# Reshaping a minibinder for a DUF3572 protein

The target is a DUF3572 family protein, or possibly one domain of it, from a Rhodospirillaceae bacterium. The structures and binding outcomes here all come from computation, not measurement.

Target sequence: MKLARDRAEVLALQALAFIASDEDLLPRFLALTGMDVDGLRTAAGETGTLIAVMDFIMFDDTLVGRFAEFASLEPDVAGQIRFALAGPEVDPV

Starting minibinder: MSELEEAKKILKKMEEFLEKYPDDPDAKGFRNTAKHLKKRIKKYEENGEDSKDVDQLFILKQIIKYRVGGPMKERAEKRKQ

The predicted pose of the binder on its target:
């Protein structure tokens, strides 16, 4: 089932909130992406940042399940979010 | 406005959104987000600028700020169409 892009952006923000709600996950995400807190605050709504959030979560099946529970989603939605953010019509520029 | 005062204002705006649109499919996730922001605000008031709680506060506040003035608001309005 295909997820609308604007819905995927909303859900990816909830994934970032899930990361930020855990005292261990946020530092790990920042270290892996090379971002600092101020950089993440500025870029939180940008598609590239949201893709990085979903990649971080999807790297670990346990995180996928925990995110789905946090946001009250089915577990397979994380992949749908990632696909919708980077779908066939990502800006061709 | 201080980061703490902005966080309280943004939390209030999210609570108003959740009251106005309680059946929004994303309301449960953002209710959890607001709960965690509220918790971090309390810890900030108790502990001051303790580094771990401050980082989480800033990020959660910004996520909610983006949503109450951006795509989440637009999405709720689209549901009426």
């Amino acid at each position: 089932m295909k997820l609308a892009r604007d819905r995927a952006e909303v859900l990816a923000l909830q994934a970032l909130a899930f990361i930020a709600s855990d005292e261990d996950l946020l530092p790990r995400f920042l270290a892996l992406t090379g971002m600092d807190v101020d950089g993440l605050r500025t870029a939180a709504g940008e598609t590239g940042t949201l893709i990085a959030v979903m990649d971080f979560i999807m790297f670990d099946d346990t995180l996928v399940g925990r995110f789905a529970e946090f946001a009250s989603l089915e577990p397979d939605v994380a992949g749908q979010i990632r696909f919708a953010l980077a779908g066939p019509e990502v800006d061709p520029v | 406005m201080s980061e703490l005062e902005e966080a309280k204002k943004i939390l209030k705006k999210m609570e108003e959104f959740l009251e106005k649109y309680p059946d929004d499919p994303d309301a449960k996730g953002f209710r959890n987000t607001a709960k965690h922001l509220k918790k971090r605000i309390k810890k900030y008031e108790e502990n001051g600028e303790d580094s771990k709680d401050v980082d989480q506060l800033f990020i959660l506040k910004q996520i909610i700020k983006y949503r109450v003035g951006g795509p989440m608001k637009e999405r709720a309005e689209k549901r009426k169409q």

The binder has 81 residues and three helices. Helices 2 and 3 lie against the target helix carrying V10, L13, Q14, A17 and A20. Helix 3 also reaches target V37 and R41, while the loop before helix 2 meets target R7.

Each round makes swaps in the incumbent, the best design so far. Residues belong to the binder unless marked as the target's.

## Helices 2 and 3 against the target

Round 1: what happens with Q56K and I59V? Q56 hydrogen-bonds to the backbone of target A20 and D22, and I59 nestles among target A20, V37, L40 and R41.

Prediction: the variant ranks far worse, with no reliable placement on the target. Valine may underfill the pocket, or lysine may disrupt the hydrogen bonds.

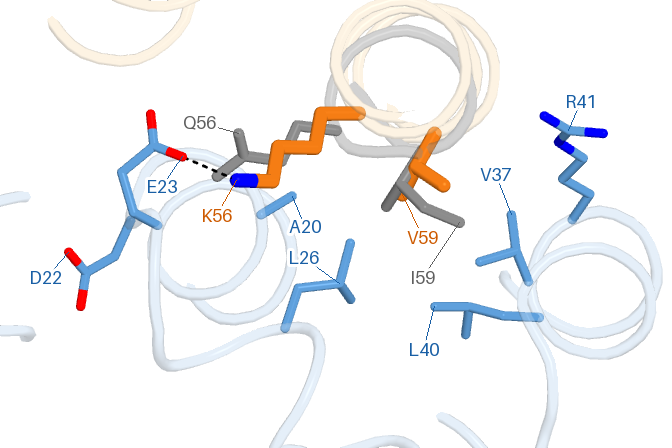
Q56K and I59V near target A20, D22, V37 and R41, with old side chains gray, new ones orange and target residues blue. Each close-up shows one of several predicted models, with close polar atoms joined by dashes; the text follows the consensus of the predictions, so the two can differ.

Round 2: F30 rests on target V10 and Q14, so how does F30L fare?

Prediction: affinity is lower. Leucine only grazes target Q14, and although P71 now meets target V10, the broad ring probably covers this surface better.

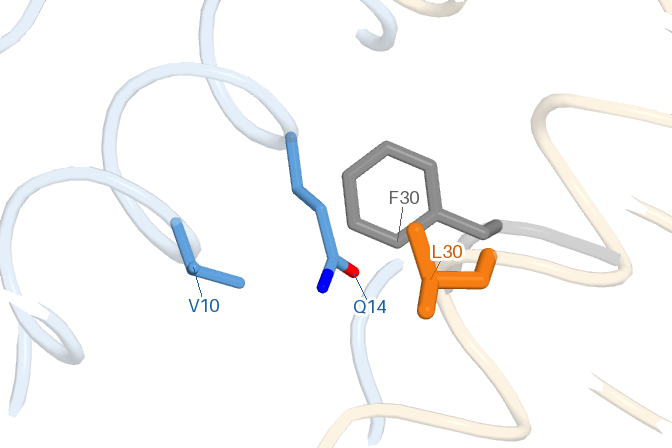
F30L beside target V10 and Q14.

Round 3: what about E3W with D55I? E3 forms a salt bridge with target R41, and D55 leans on target V37.

Prediction: the design ranks much worse and finds no dependable binding position. Losing two acids near the target's arginine may be costly, though neither swap is tested alone.

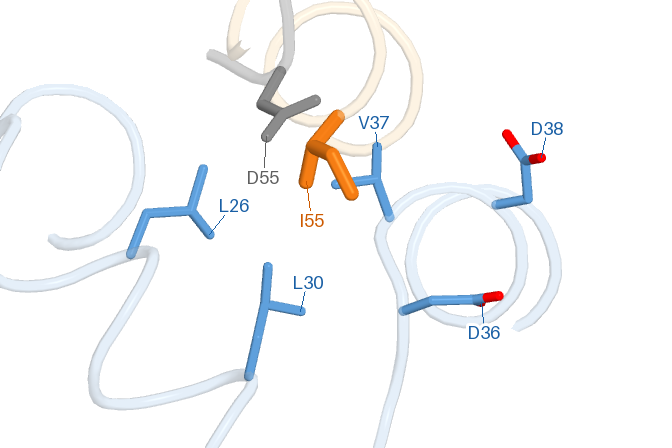
D55I, overlaid on the earlier design's pose, near target L30, D36, V37 and D38.

Round 4: L60 covers target A17 and A20, while R75 skims target R7 and V10. What do L60A and R75Q do?

Prediction: they greatly destabilize the complex, leaving its arrangement uncertain. Alanine facing alanines could leave a hollow, but R75Q may share the blame.

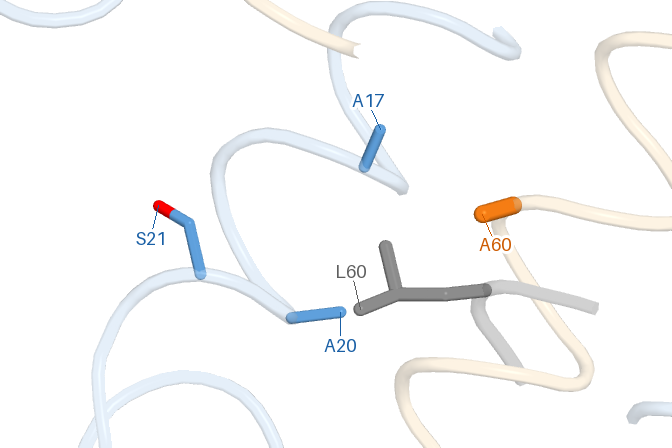
L60A opposite target A17, A20 and S21.

## Around target R41 and L13

Round 5: how does F58L change things, given that F58 lies against target R41?

Prediction: affinity is higher, and F58L enters the incumbent. Leucine keeps target R41 and adds target V37, suggesting that a branched chain fits between them better than a flat ring.

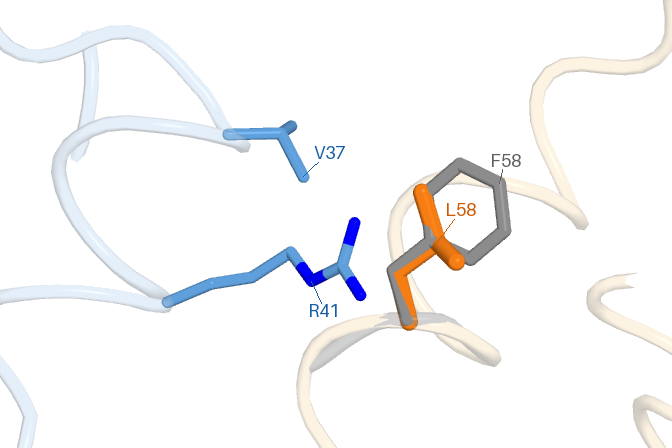
F58L with target V37 and R41.

Round 6: E3 pairs with target R41, while K61 puts a like charge beside it. What follows from E3Q and K61H?

Prediction: the variant ranks far worse, and no trustworthy complex emerges. Any relief from repulsion may be outweighed by losing E3's charge, though histidine could also be at fault.

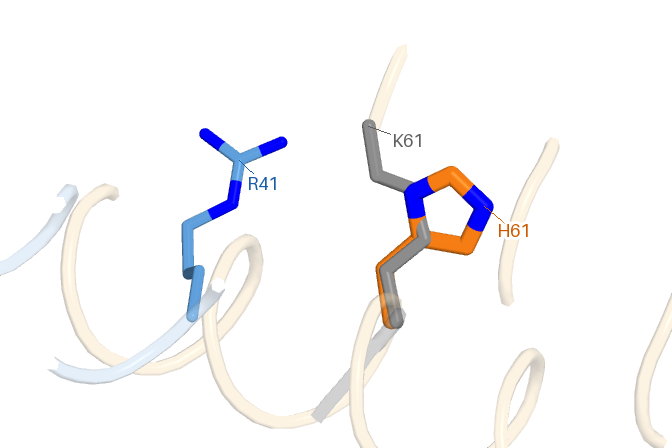
K61H near target R41.

Round 7: what about I63V and Y66L? I63 touches target L13, L16 and A17, and Y66 touches target L13, A44 and G45.

Prediction: the pair stabilizes the complex, and both are kept. Valine retains isoleucine's partners, leucine gives up only target G45, and I59 gains target L26. Smaller side chains may let helix 3 settle more snugly.

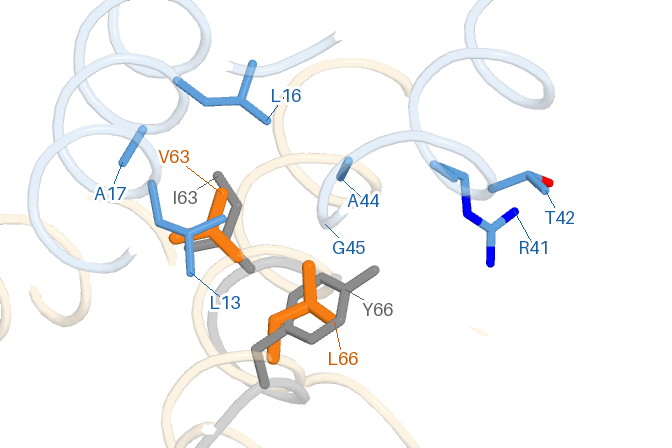
I63V and Y66L near target L13, L16, A17, A44 and G45.

## Target Q14, R41 and the surrounding surface

Round 8: T33 hydrogen-bonds to target Q14 and touches target A17. Where does T33I lead?

Prediction: the ranking is about the same, so the incumbent stays. Isoleucine packs against target Q14, A17 and F70, while D26 takes over hydrogen bonding to that glutamine from T33 and F30. Gains and losses seem to cancel.

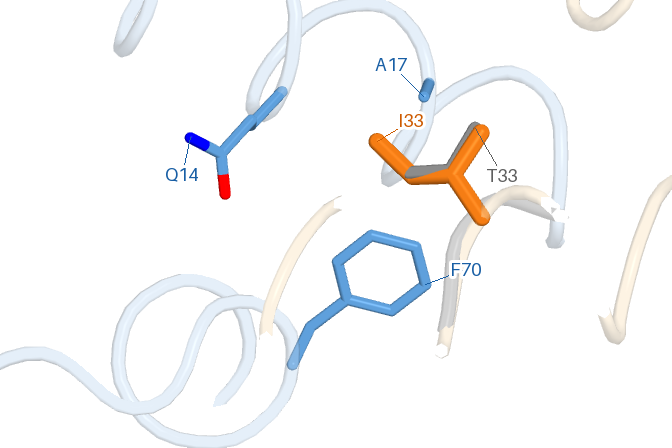
T33I among target Q14, A17 and F70.

Round 9: what do E3D and Q62E do at target R41, which pairs with E3 and rests against Q62?

Prediction: affinity is essentially unchanged, and neither is kept. The shorter D3 hardly reaches the arginine, while E62 still lies against it. The salt bridge appears dispensable, at least with negative charge nearby.

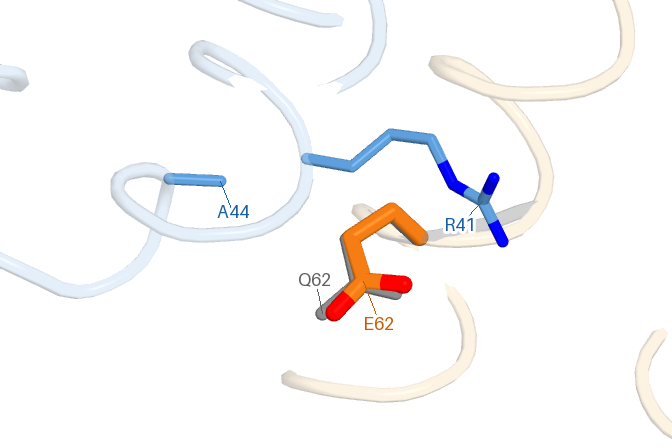
Q62E beside target R41 and A44.

Round 10: K20, on helix 1, has no lasting target contact. What does the charge reversal K20E do?

Prediction: the design ranks level with the incumbent, which stays. Glutamate also makes no lasting contact, probably explaining the indifference.

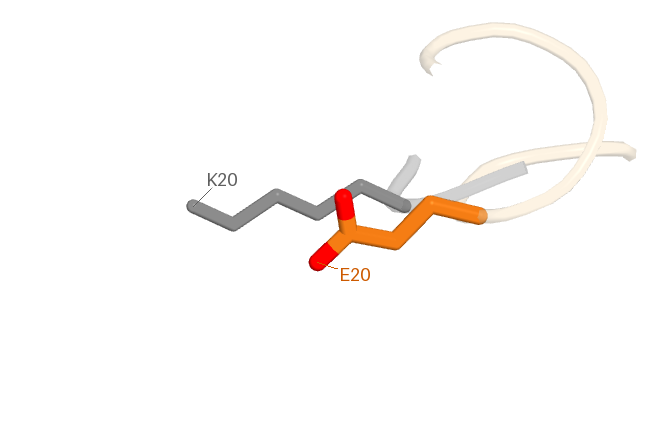
K20E, with no target residue close enough to draw.

Round 11: R67 lies on target V10, so what comes of R67Y?

Prediction: stability is about the same, and the swap is dropped. Tyrosine and P71 both touch target V10, but hydrogen bonds to target Q14 shift from F30 and T33 to D26, apparently an even trade.

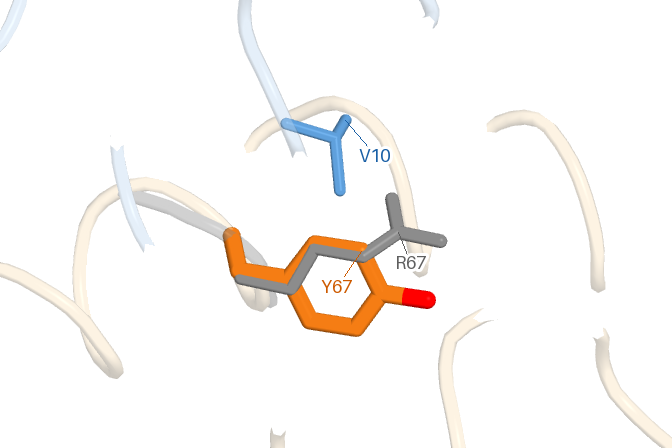
R67Y against target V10.

## The middle of helix 3

Round 12: how do K61G and V63L fare? K61 sits near target R41, and V63 contacts target L13, L16 and A17.

Prediction: affinity is far lower. Glycine makes no steady contact, leucine loses target L13, and both E3's salt bridge and F30's hold on target Q14 disappear, despite new salt bridges to target E23. Glycine may weaken the helix, or leucine's shape may shift the binder.

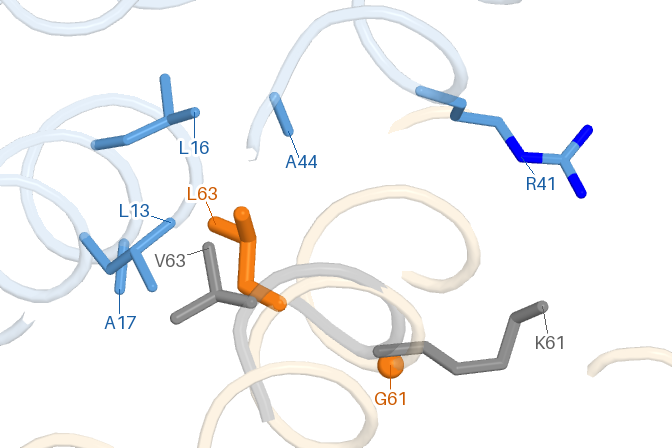
K61G and V63L near target L13, L16, A17 and R41.

Round 13: L58 touches target V37 and R41, and L60 covers target A17 and A20. What about L58E with L60M?

Prediction: the pair destabilizes the complex. E58 forms a salt bridge with target R41, but E3 loses its own, and methionine trades target A17 for S21. The new ion pair probably cannot repay the lost hydrophobic packing.

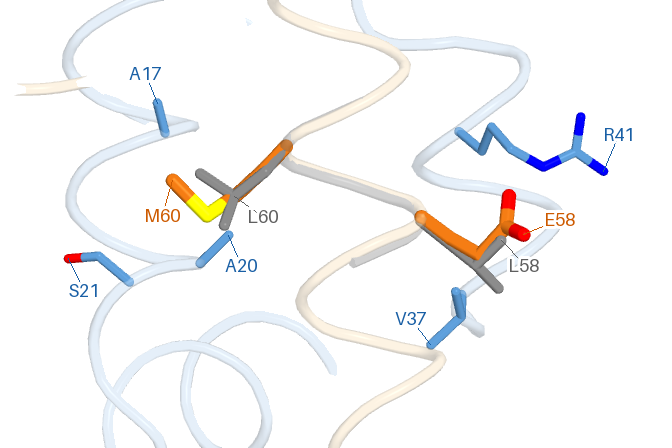
L58E and L60M near target A17, A20, S21, V37 and R41.

## Target S21, F70 and V10

Round 14: what happens with K28Y and Q56R? K28 touches target S72, while Q56 hydrogen-bonds to target A20's backbone and touches target E23.

Prediction: the ranking hardly moves, and the incumbent stands. Tyrosine spreads over target F70, A71 and S72, and arginine bonds to the backbone of target D22 and E23. Extra contact at these edges seems to add little.

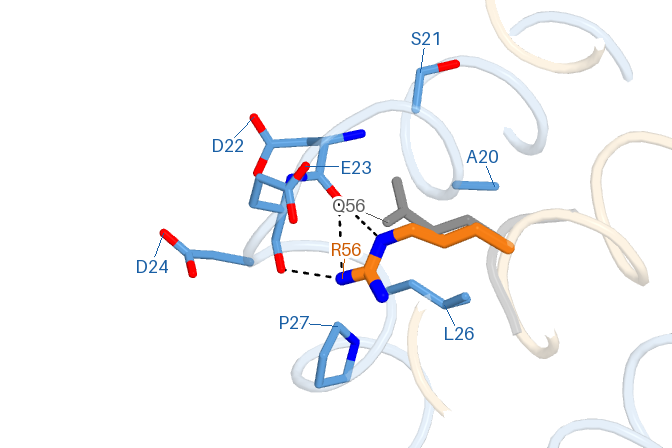
Q56R near target A20, S21, D22 and E23.

Round 15: H36 lies against target S21 and F70, and R67 against target V10. How do H36N and R67L do?

Prediction: the design ranks better and becomes the incumbent. Asparagine leaves target F70 but hydrogen-bonds to target S21, while leucine spans target V10 and L13. Either the polar match or the hydrophobic one could be responsible.

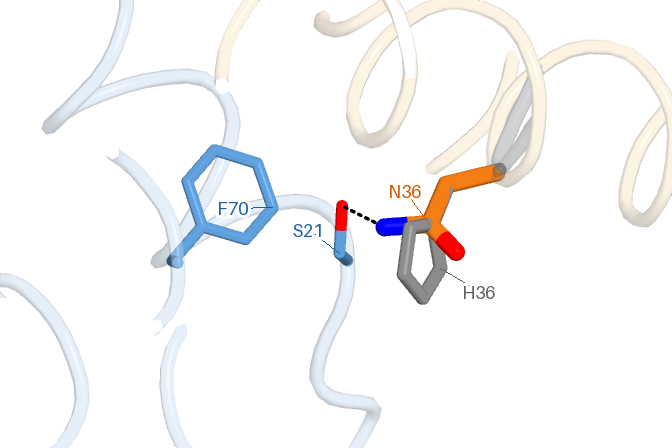
H36N beside target S21 and F70.

Round 16: what about F30R and N36G? F30 covers target V10 and Q14, and N36 bonds to target S21.

Prediction: affinity is lower. Both new residues merely brush those partners. As with F30L, losing the ring probably hurts, and glycine also forfeits the hydrogen bond.

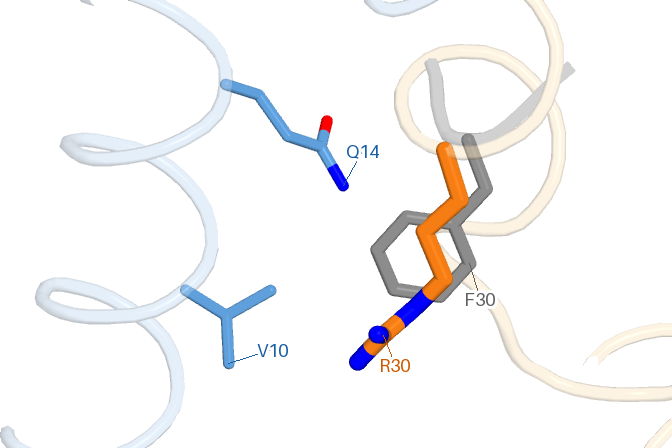
F30R near target V10 and Q14.

## Around target R7

Round 17: R75 holds a positive charge near target R7. What does R75L do?

Prediction: the variant ranks worse. Leucine finds no steady partner, and D26 stops packing against target R7. The contacts do not clearly explain why removing a like charge costs anything.

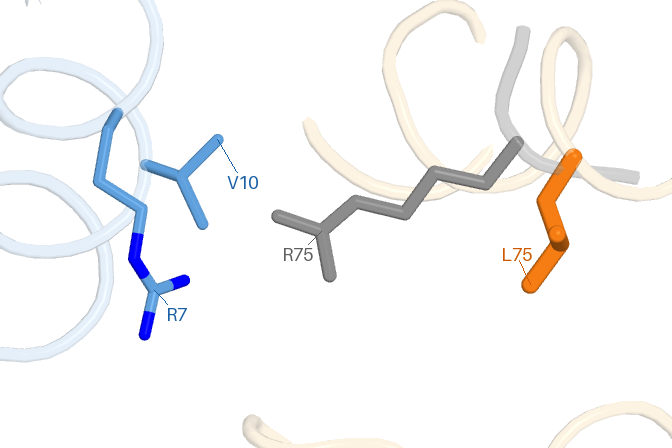
R75L near target R7 and V10.

Round 18: G69 has no persistent target contact, so how does G69D fare?

Prediction: affinity is about the same, and glycine stays. Aspartate likewise fails to engage the target.

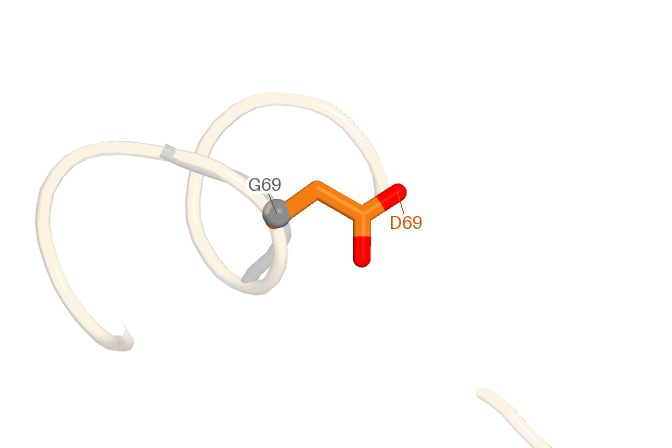
G69D, with no target residue within drawing range.

Round 19: P25 only grazes target R7, and M72 has no steady target contact. What follows from P25E and M72L?

Prediction: the swaps stabilize the complex, and both are kept. Glutamate packs against target R7 and forms a salt bridge, while L72 stays clear of the target. The charge pair is the likelier cause, though it is not tested alone.

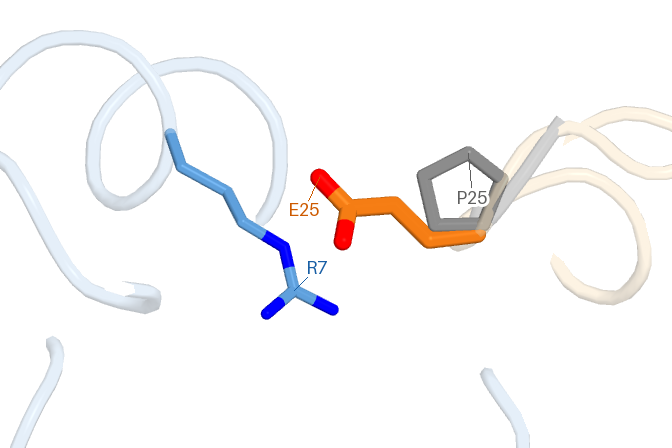
P25E beside target R7.

## What this target wants

The best design carries P25E, H36N, F58L, I63V, Y66L, R67L and M72L. It ranks far better than the start, with a confidently modelled interface.

Best design: MSELEEAKKILKKMEEFLEKYPDDEDAKGFRNTAKNLKKRIKKYEENGEDSKDVDQLLILKQVIKLLVGGPLKERAEKRKQ

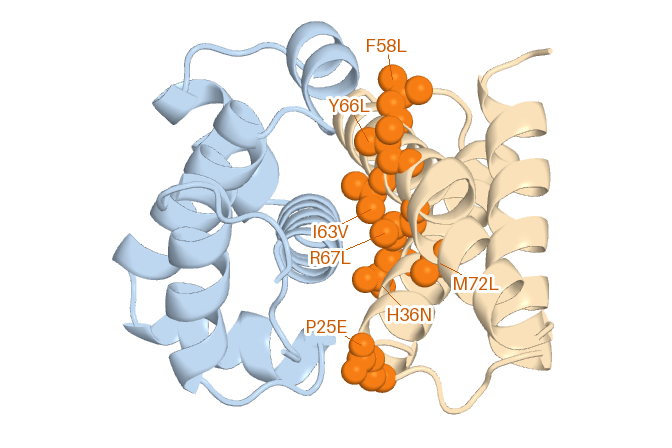
The whole final complex, with the target pale blue, the binder pale orange and changed side chains as orange spheres.

The predictions favor an aliphatic face on helix 3: L58 and I59 at target V37 and R41, L60 over target A17 and A20, and V63, L66 and L67 around target L13. On helix 2, they favor F30's ring across target V10 and Q14.

Around that core, they favor matched polar groups: acids at 25 and 26 for target R7, an acid at 3 near target R41, and N36 for target S21. Much of this evidence comes from paired swaps, so individual contributions remain uncertain.

They argue against replacing F30 with leucine or arginine and, more tentatively, against shrinking I59 or L60 or putting glycine at 36 or 61. Even apparent charge conflicts deserve caution, since every variant replacing K61 or R75 ranks worse.